# Reshaping a nanobody against a bacterial ABM domain protein

The target was a bacterial ABM domain-containing protein, and the binder was a nanobody, numbered here sequentially along its chain. Structures and outcomes alike came from a prediction model and may differ from real binding.

Target sequence: MECFIFARFHARRGNESAVARALLEVVAPSREEPGCLSIHAFRSTRDPQLFYIHSRWKDEAAFENHAGLPHTVRFVGRVETLIDHPLEVTRAERIG

Starting nanobody: QVQLAETGGGLVQPGGARTLSCAASESVTSFSRIGWYRQAPGKPRELVAEIFSDGRIKYGDSLKGRFTISRDNAANTVNLQMNNLAPEDTALYYCNARRFSGDRYYNYWGQGTQVTVSS

Predicted complex (target, then binder):
């Protein structure tokens, strides 16, 4: 019943460093949540505007709780001013 | 497209009460969670109260005992009863709804309704 989340962020040109910083700021407190099994931020090696977060949660309820916490709400508000495409958040199941 | 419409804001005296209502364009039971956030000038947006699809309720830490959230499935609304209001409750109150549709996660916000507590 683990919940795997892929989030995709496309930084507006010139905002790449600000997006990277925002990602690092949300990842640290998220890792301390009881329901967080892992969380990491990534930048594309070929497209400096493209970033990701991959996270694992105890269950879907843990992810829902995370989505409402102060650090997450602040992060979403901040990053939405920095990206040029809507934030994409997708649940997946592990197949390998 | 989900639409959330807040009503019930306005001016209220300290110690007063007010009920906010959020009307959703889809069934309120279709969301994994629906509820209220608020944002005072110069402060981050914070959770006030929310209801999960299974009926569980969560309140913000600073709001213990003064606010009550309820869901009216027939009217398709989520209501926030606020009692014993104080100046620190002055804020723009937002309706927020969240769910997965398929594998994609969606987060919807209303435009907000202002509550102002002043003597």

The nanobody's CDR3 loop lay across a helix and a strand of the target. Its Phe100 nestled among the target's Ile5, Glu60, Phe63 and Arg91, while Tyr105 touched Phe63, Glu64, Ala67 and Val89. The backbones of Gly102, Asp103 and Tyr105 hydrogen-bonded to the strand at Arg91 and Val89. From CDR1, Ser32 and Arg33 engaged the target's Glu64, and framework residues met its Val73 and Arg74.

## R98K, F100N and Y105M

The first candidate combined R98K, F100N and Y105M in CDR3, and predicted affinity fell sharply. Arg98 had rested against the target's Ala67, and the rings at 100 and 105 had shared its Phe63. The variant could not be placed reliably, perhaps because small, polar asparagine and flexible methionine replaced those broad surfaces poorly.

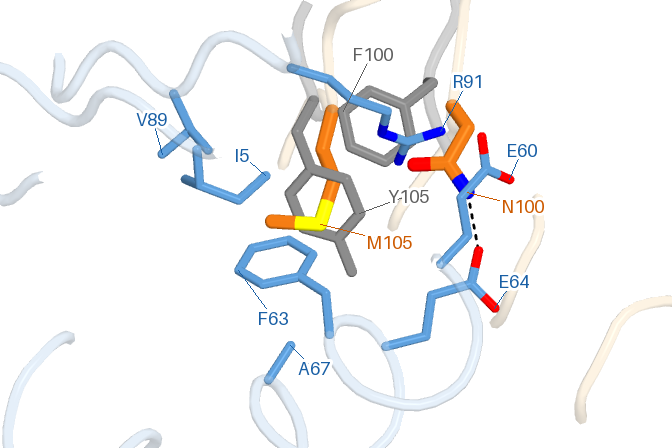
Y105M and F100N are shown near the target's Phe63, Glu64 and Val89, with old side chains gray, new ones orange and target residues blue. These views use one predicted model apiece and draw its polar contacts as dashes; the text goes by what most predictions agree on, which may be fewer bonds.

## F52H, F100V and Y105F

With F52H, F100V and Y105F, predicted binding was much weaker, and no dependable pose emerged. Phe52 in CDR2 had made no lasting contact. Valine probably reached less far toward the target's Ile5 and Phe63, and phenylalanine lacked the hydroxyl that Tyr105 could offer Glu64.

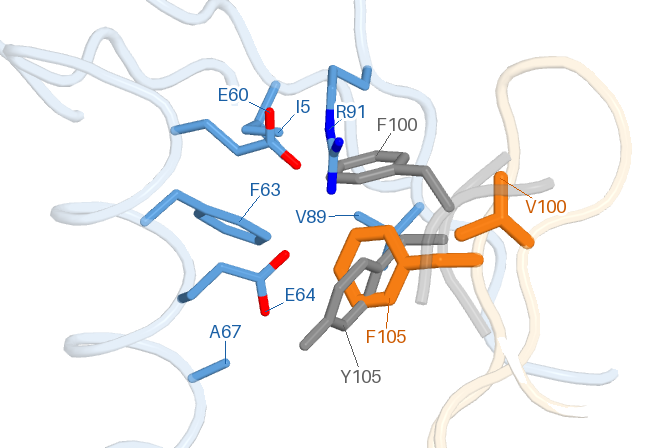
Y105F and F100V are shown with the target's Ile5, Phe63, Glu64 and Val89.

## F100W and S101R

The pair F100W and S101R was superior by the score and became the running best. Trp100 kept the phenylalanine's neighbors and added hydrogen bonds to the target's Glu60 and Glu64. An indole, with its broad face and NH donor, plausibly suited this greasy patch edged with acids, although the swap was not tested alone. Position 101 stayed clear of the target.

Elsewhere, the binder's Arg98 and Arg104 gained hydrogen bonds to the target backbone, while Arg33 lost one. Trp109 reached the target's Val73 as Tyr37 left it.

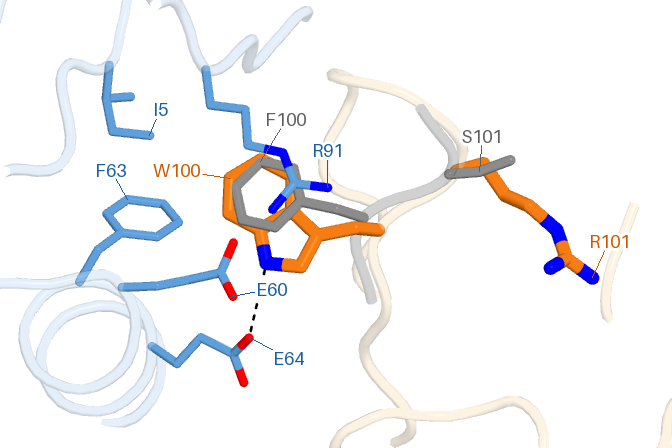
F100W and S101R are shown with the target's Ile5, Glu60, Phe63, Glu64 and Arg91.

## W100Q and R104I

Predicted affinity fell steeply after W100Q and R104I. The pose shifted, and Gln100 met the target's Val89 instead of the tryptophan's site. Ile104 touched Pro86 and Glu88 but lacked the arginine's bond to Leu87. The binder's Ser32 and Arg33 lost their bonds to Glu64, though Arg56 gained a salt bridge there. The ring at 100 may have been holding the loop in register.

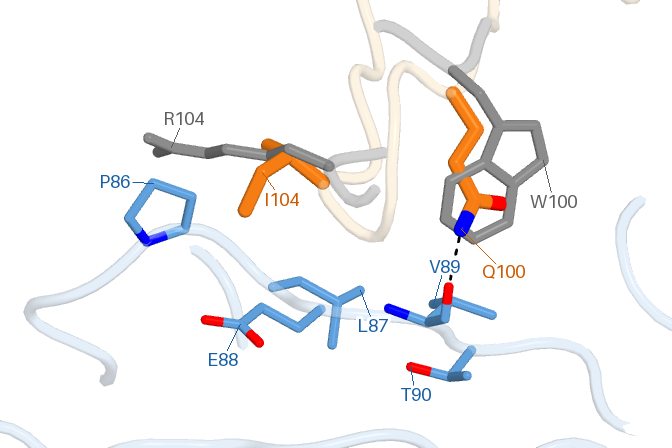
W100Q and R104I are shown beside target residues Pro86 to Thr90, with the old binder laid onto the new pose.

## R98Y and R104W

Introducing R98Y and R104W gave a candidate far inferior by the score, with an uncertain placement. The arginines had hydrogen-bonded to the target backbone at Glu64 and Leu87, respectively. Rigid rings may have been unable to follow those long, flexible side chains.

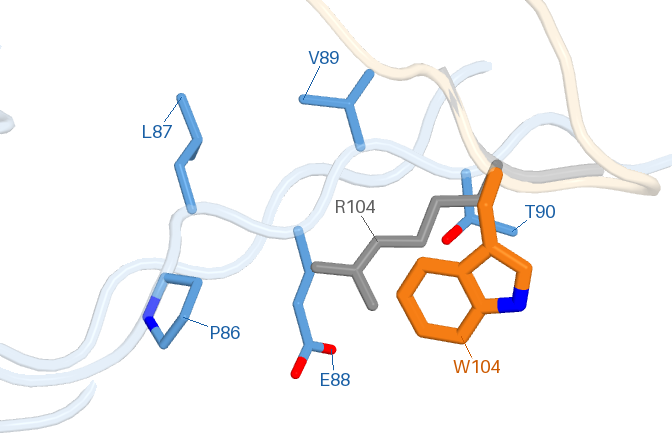
R104W is shown beside target residues Pro86 to Thr90, with the variant laid onto the earlier pose.

## R98Y, D103N and Y105E

R98Y, D103N and Y105E together made predicted binding much weaker and left the pose unresolved. Asp103 had lain against the target's Thr90 and Arg91, so asparagine removed a negative charge near an arginine. Glutamate at 105 would have brought a charge to the nonpolar Phe63 and Val89, close to the like-charged Glu64.

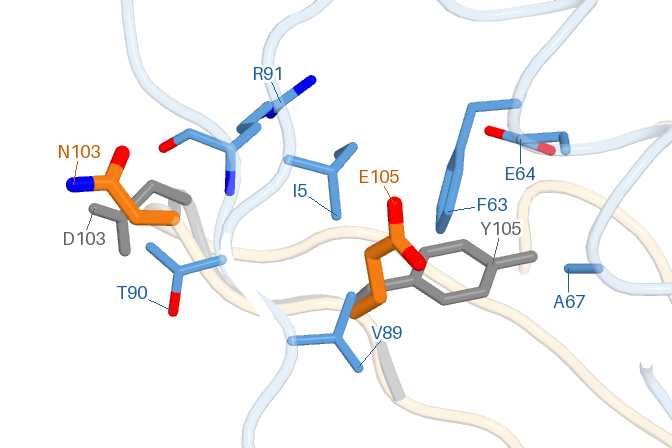
D103N and Y105E are overlaid on the earlier pose near the target's Phe63, Glu64, Thr90 and Arg91.

## R98L and D103Y

For R98L with D103Y, predicted affinity again fell a long way, and the model found no convincing arrangement. Leucine's side chain could not hydrogen-bond to the target's Glu64. Tyrosine may have disturbed the loop where Asp103 had paired its backbone with the target's Arg91.

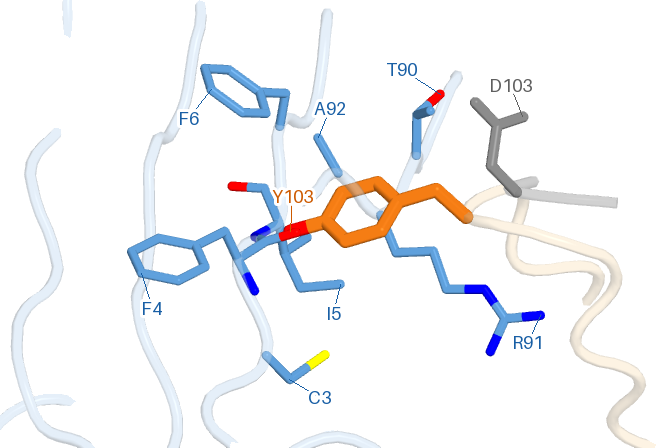
D103Y is overlaid on the earlier pose near the target's Phe4, Phe6, Thr90 and Arg91.

## R33I, R98K and G102R

The candidate carrying R33I, R98K and G102R was far inferior by the score and lacked a trustworthy pose. Isoleucine could not maintain Arg33's salt bridge to the target's Glu64, and lysine offered fewer hydrogen-bond donors than Arg98. Replacing Gly102 may have strained the backbone that bonded to the target's Arg91.

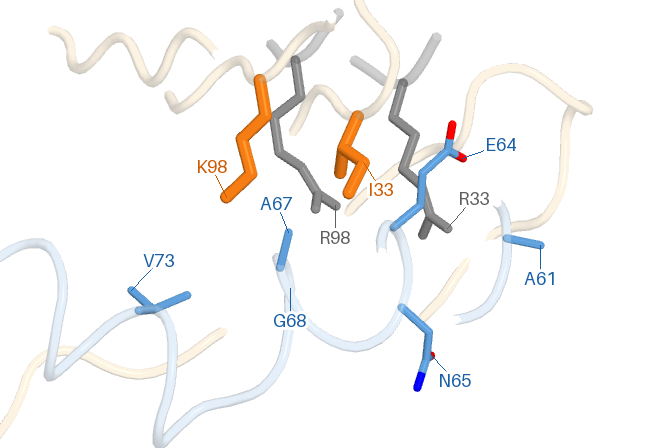
R33I and R98K are shown with the target's Glu64, Asn65 and Ala67.

## R98W, D103I and Y105V

Predicted binding became much weaker with R98W, D103I and Y105V, and no reliable complex was obtained. The swaps put hydrophobic groups where Arg98 and Asp103 had met the target's Glu64 and Arg91. Valine was probably too short to span Phe63, Ala67 and Val89 as Tyr105 had.

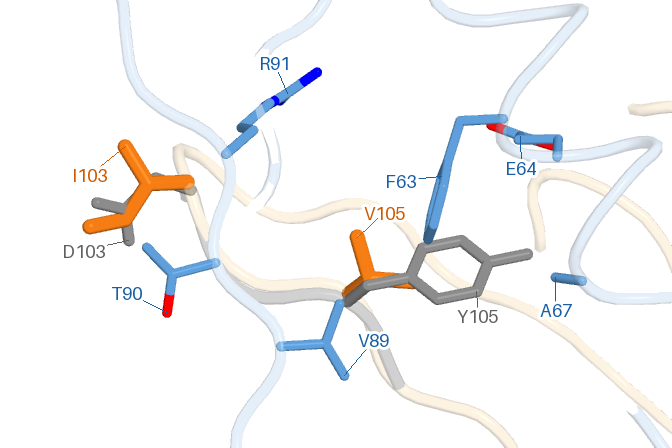
D103I and Y105V are overlaid on the earlier pose near the target's Phe63, Val89, Thr90 and Arg91.

## S53R, R98K and R101S

Combining S53R, R98K and R101S made predicted affinity fall, though less severely. Lys98 still touched the target's Ala67 but lost the hydrogen bond to Glu64's backbone, and neighboring contacts rearranged. Positions 53 and 101 made no persistent contact before or after. The lost bond may have mattered, yet lysine at 98 was evidently compatible with a defined pose.

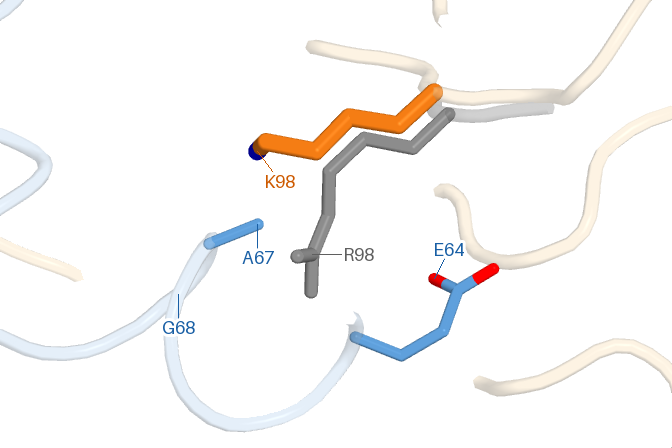
R98K is shown with the target's Glu64, Ala67 and Gly68.

## R33Y, D103N and Y105N

R33Y, D103N and Y105N proved far inferior by the score, with the binder's position in doubt. The candidate gave up Arg33's salt bridge to the target's Glu64, Asp103's charge beside Arg91 and Tyr105's ring over Phe63. Any of these losses could have contributed.

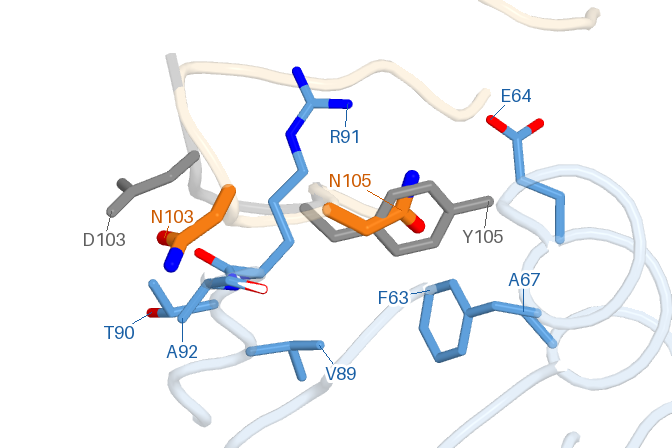
Y105N and D103N are overlaid on the earlier pose near the target's Phe63, Glu64, Val89 and Arg91.

## G102Q and Y105R

After G102Q and Y105R, predicted affinity fell heavily, and no credible pose remained. Both original residues had bonded to the target strand through their backbones. Glutamine may have restricted the loop, while arginine, although able in principle to pair with Glu64, was probably a poor match for Phe63 and Val89.

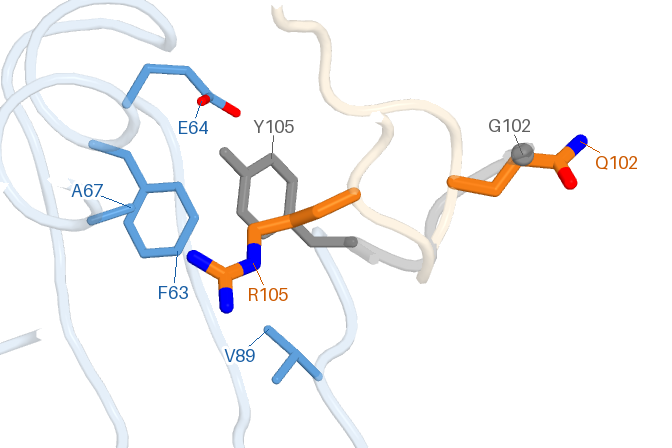
Y105R and G102Q are shown with the target's Phe63, Glu64, Ala67 and Val89.

## F52A, R99L and R104Q

With F52A, R99L and R104Q, predicted binding was stronger, and this candidate became the running best. Arg104 had touched the target's Glu88 and bonded to Leu87's backbone, whereas Gln104 hydrogen-bonded to Thr90. A shorter, neutral amide may have suited this strand. Positions 52 and 99 had no consistent target contact in either form, but could have helped indirectly.

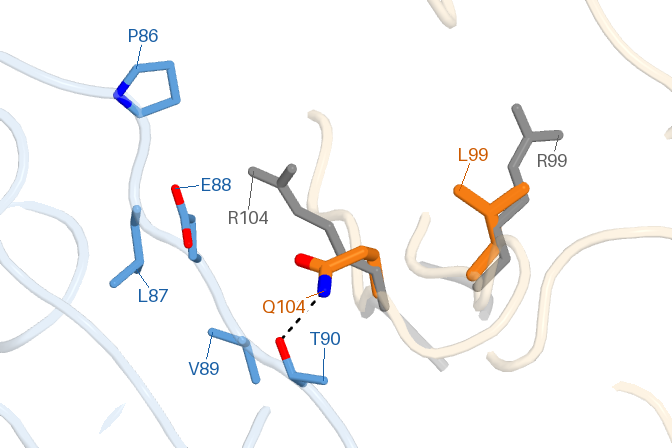
R104Q and R99L are shown with target residues Pro86 to Thr90.

## S32V, K58R and D103I

The swaps S32V, K58R and D103I left predicted binding much weaker and the pose undetermined. Valine lacked the hydroxyl that Ser32 could offer the target's Glu64, and branched isoleucine may have upset the backbone pairing with Arg91. Lys58 in CDR2 had only grazed the target's Asn65.

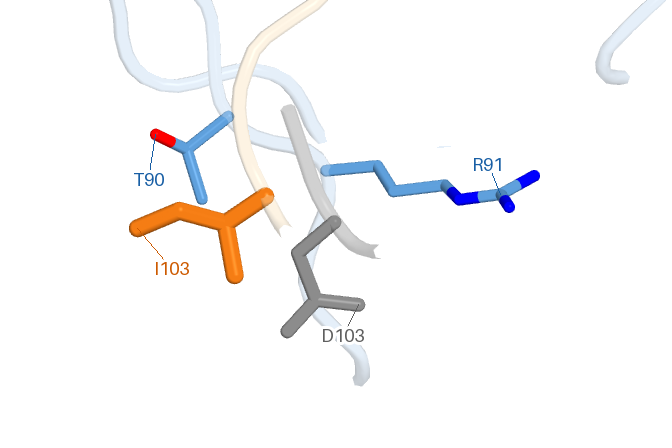
D103I is overlaid on the earlier pose beside the target's Thr90 and Arg91.

## Q104F and Y105R

Q104F paired with Y105R was far inferior by the score and could not be positioned with confidence. Phenylalanine's side chain could not reproduce Gln104's hydrogen bond to the target's Thr90. Arginine again displaced the tyrosine ring, and a new aromatic next door did not compensate.

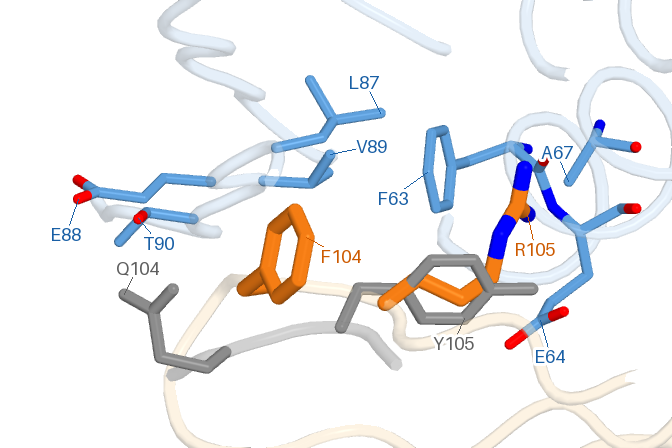
Y105R and Q104F are overlaid on the earlier pose near the target's Phe63, Glu64, Val89 and Thr90.

## S53D, K58I and N107M

Predicted affinity rose with S53D, K58I and N107M, making this candidate the running best. Met107 in CDR3 reached the target's Ala67, where asparagine had made no regular contact, and its flexible nonpolar chain plausibly suited that small hydrophobic surface. Arg98 left Ala67, and Tyr37 lost a hydrogen bond to the target's Gly68. Asp53 and Ile58 stayed off the target, so contacts did not explain any contribution from them.

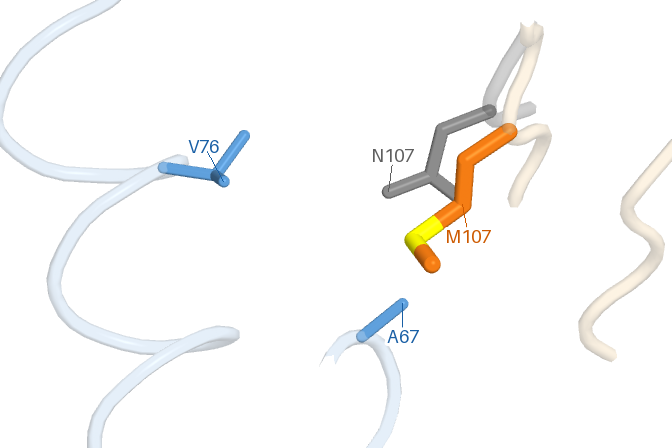
N107M is shown with the target's Ala67 and Val76.

## The resulting design

That last candidate was the best overall, far superior to the start by the score and with a confidently modelled interface. It carried F52A, S53D, K58I, R99L, F100W, S101R, R104Q and N107M.

Final nanobody: QVQLAETGGGLVQPGGARTLSCAASESVTSFSRIGWYRQAPGKPRELVAEIADDGRIIYGDSLKGRFTISRDNAANTVNLQMNNLAPEDTALYYCNARLWRGDQYYMYWGQGTQVTVSS

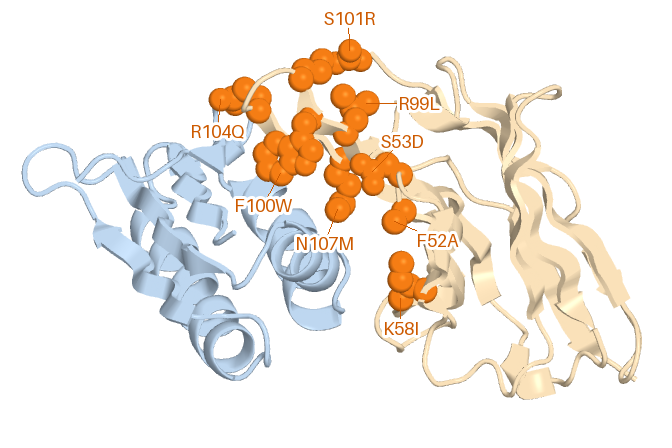
The final complex is shown with the target pale blue, the binder pale orange and side chains that differ from the start as orange spheres.

## What the target wanted

The predictions favored aromatic residues at binder positions 100 and 105, around the target's Phe63: tryptophan bonding to Glu60 and Glu64, and tyrosine spanning helix and strand. They favored keeping Gly102 and Asp103 against the target's Arg91, and the hydrogen-bond donors Ser32, Arg33 and Arg98 around Glu64 and Asn65. Polar glutamine at 104 and nonpolar methionine at 107, facing the target's Thr90 and Ala67, accompanied further predicted gains.

The predictions disfavored nonaromatic residues at 100, large hydrophobic groups at 98 or 104, and every tested replacement of Gly102, Asp103 or Tyr105. Because swaps always came in groups, these preferences remain inferences from combinations.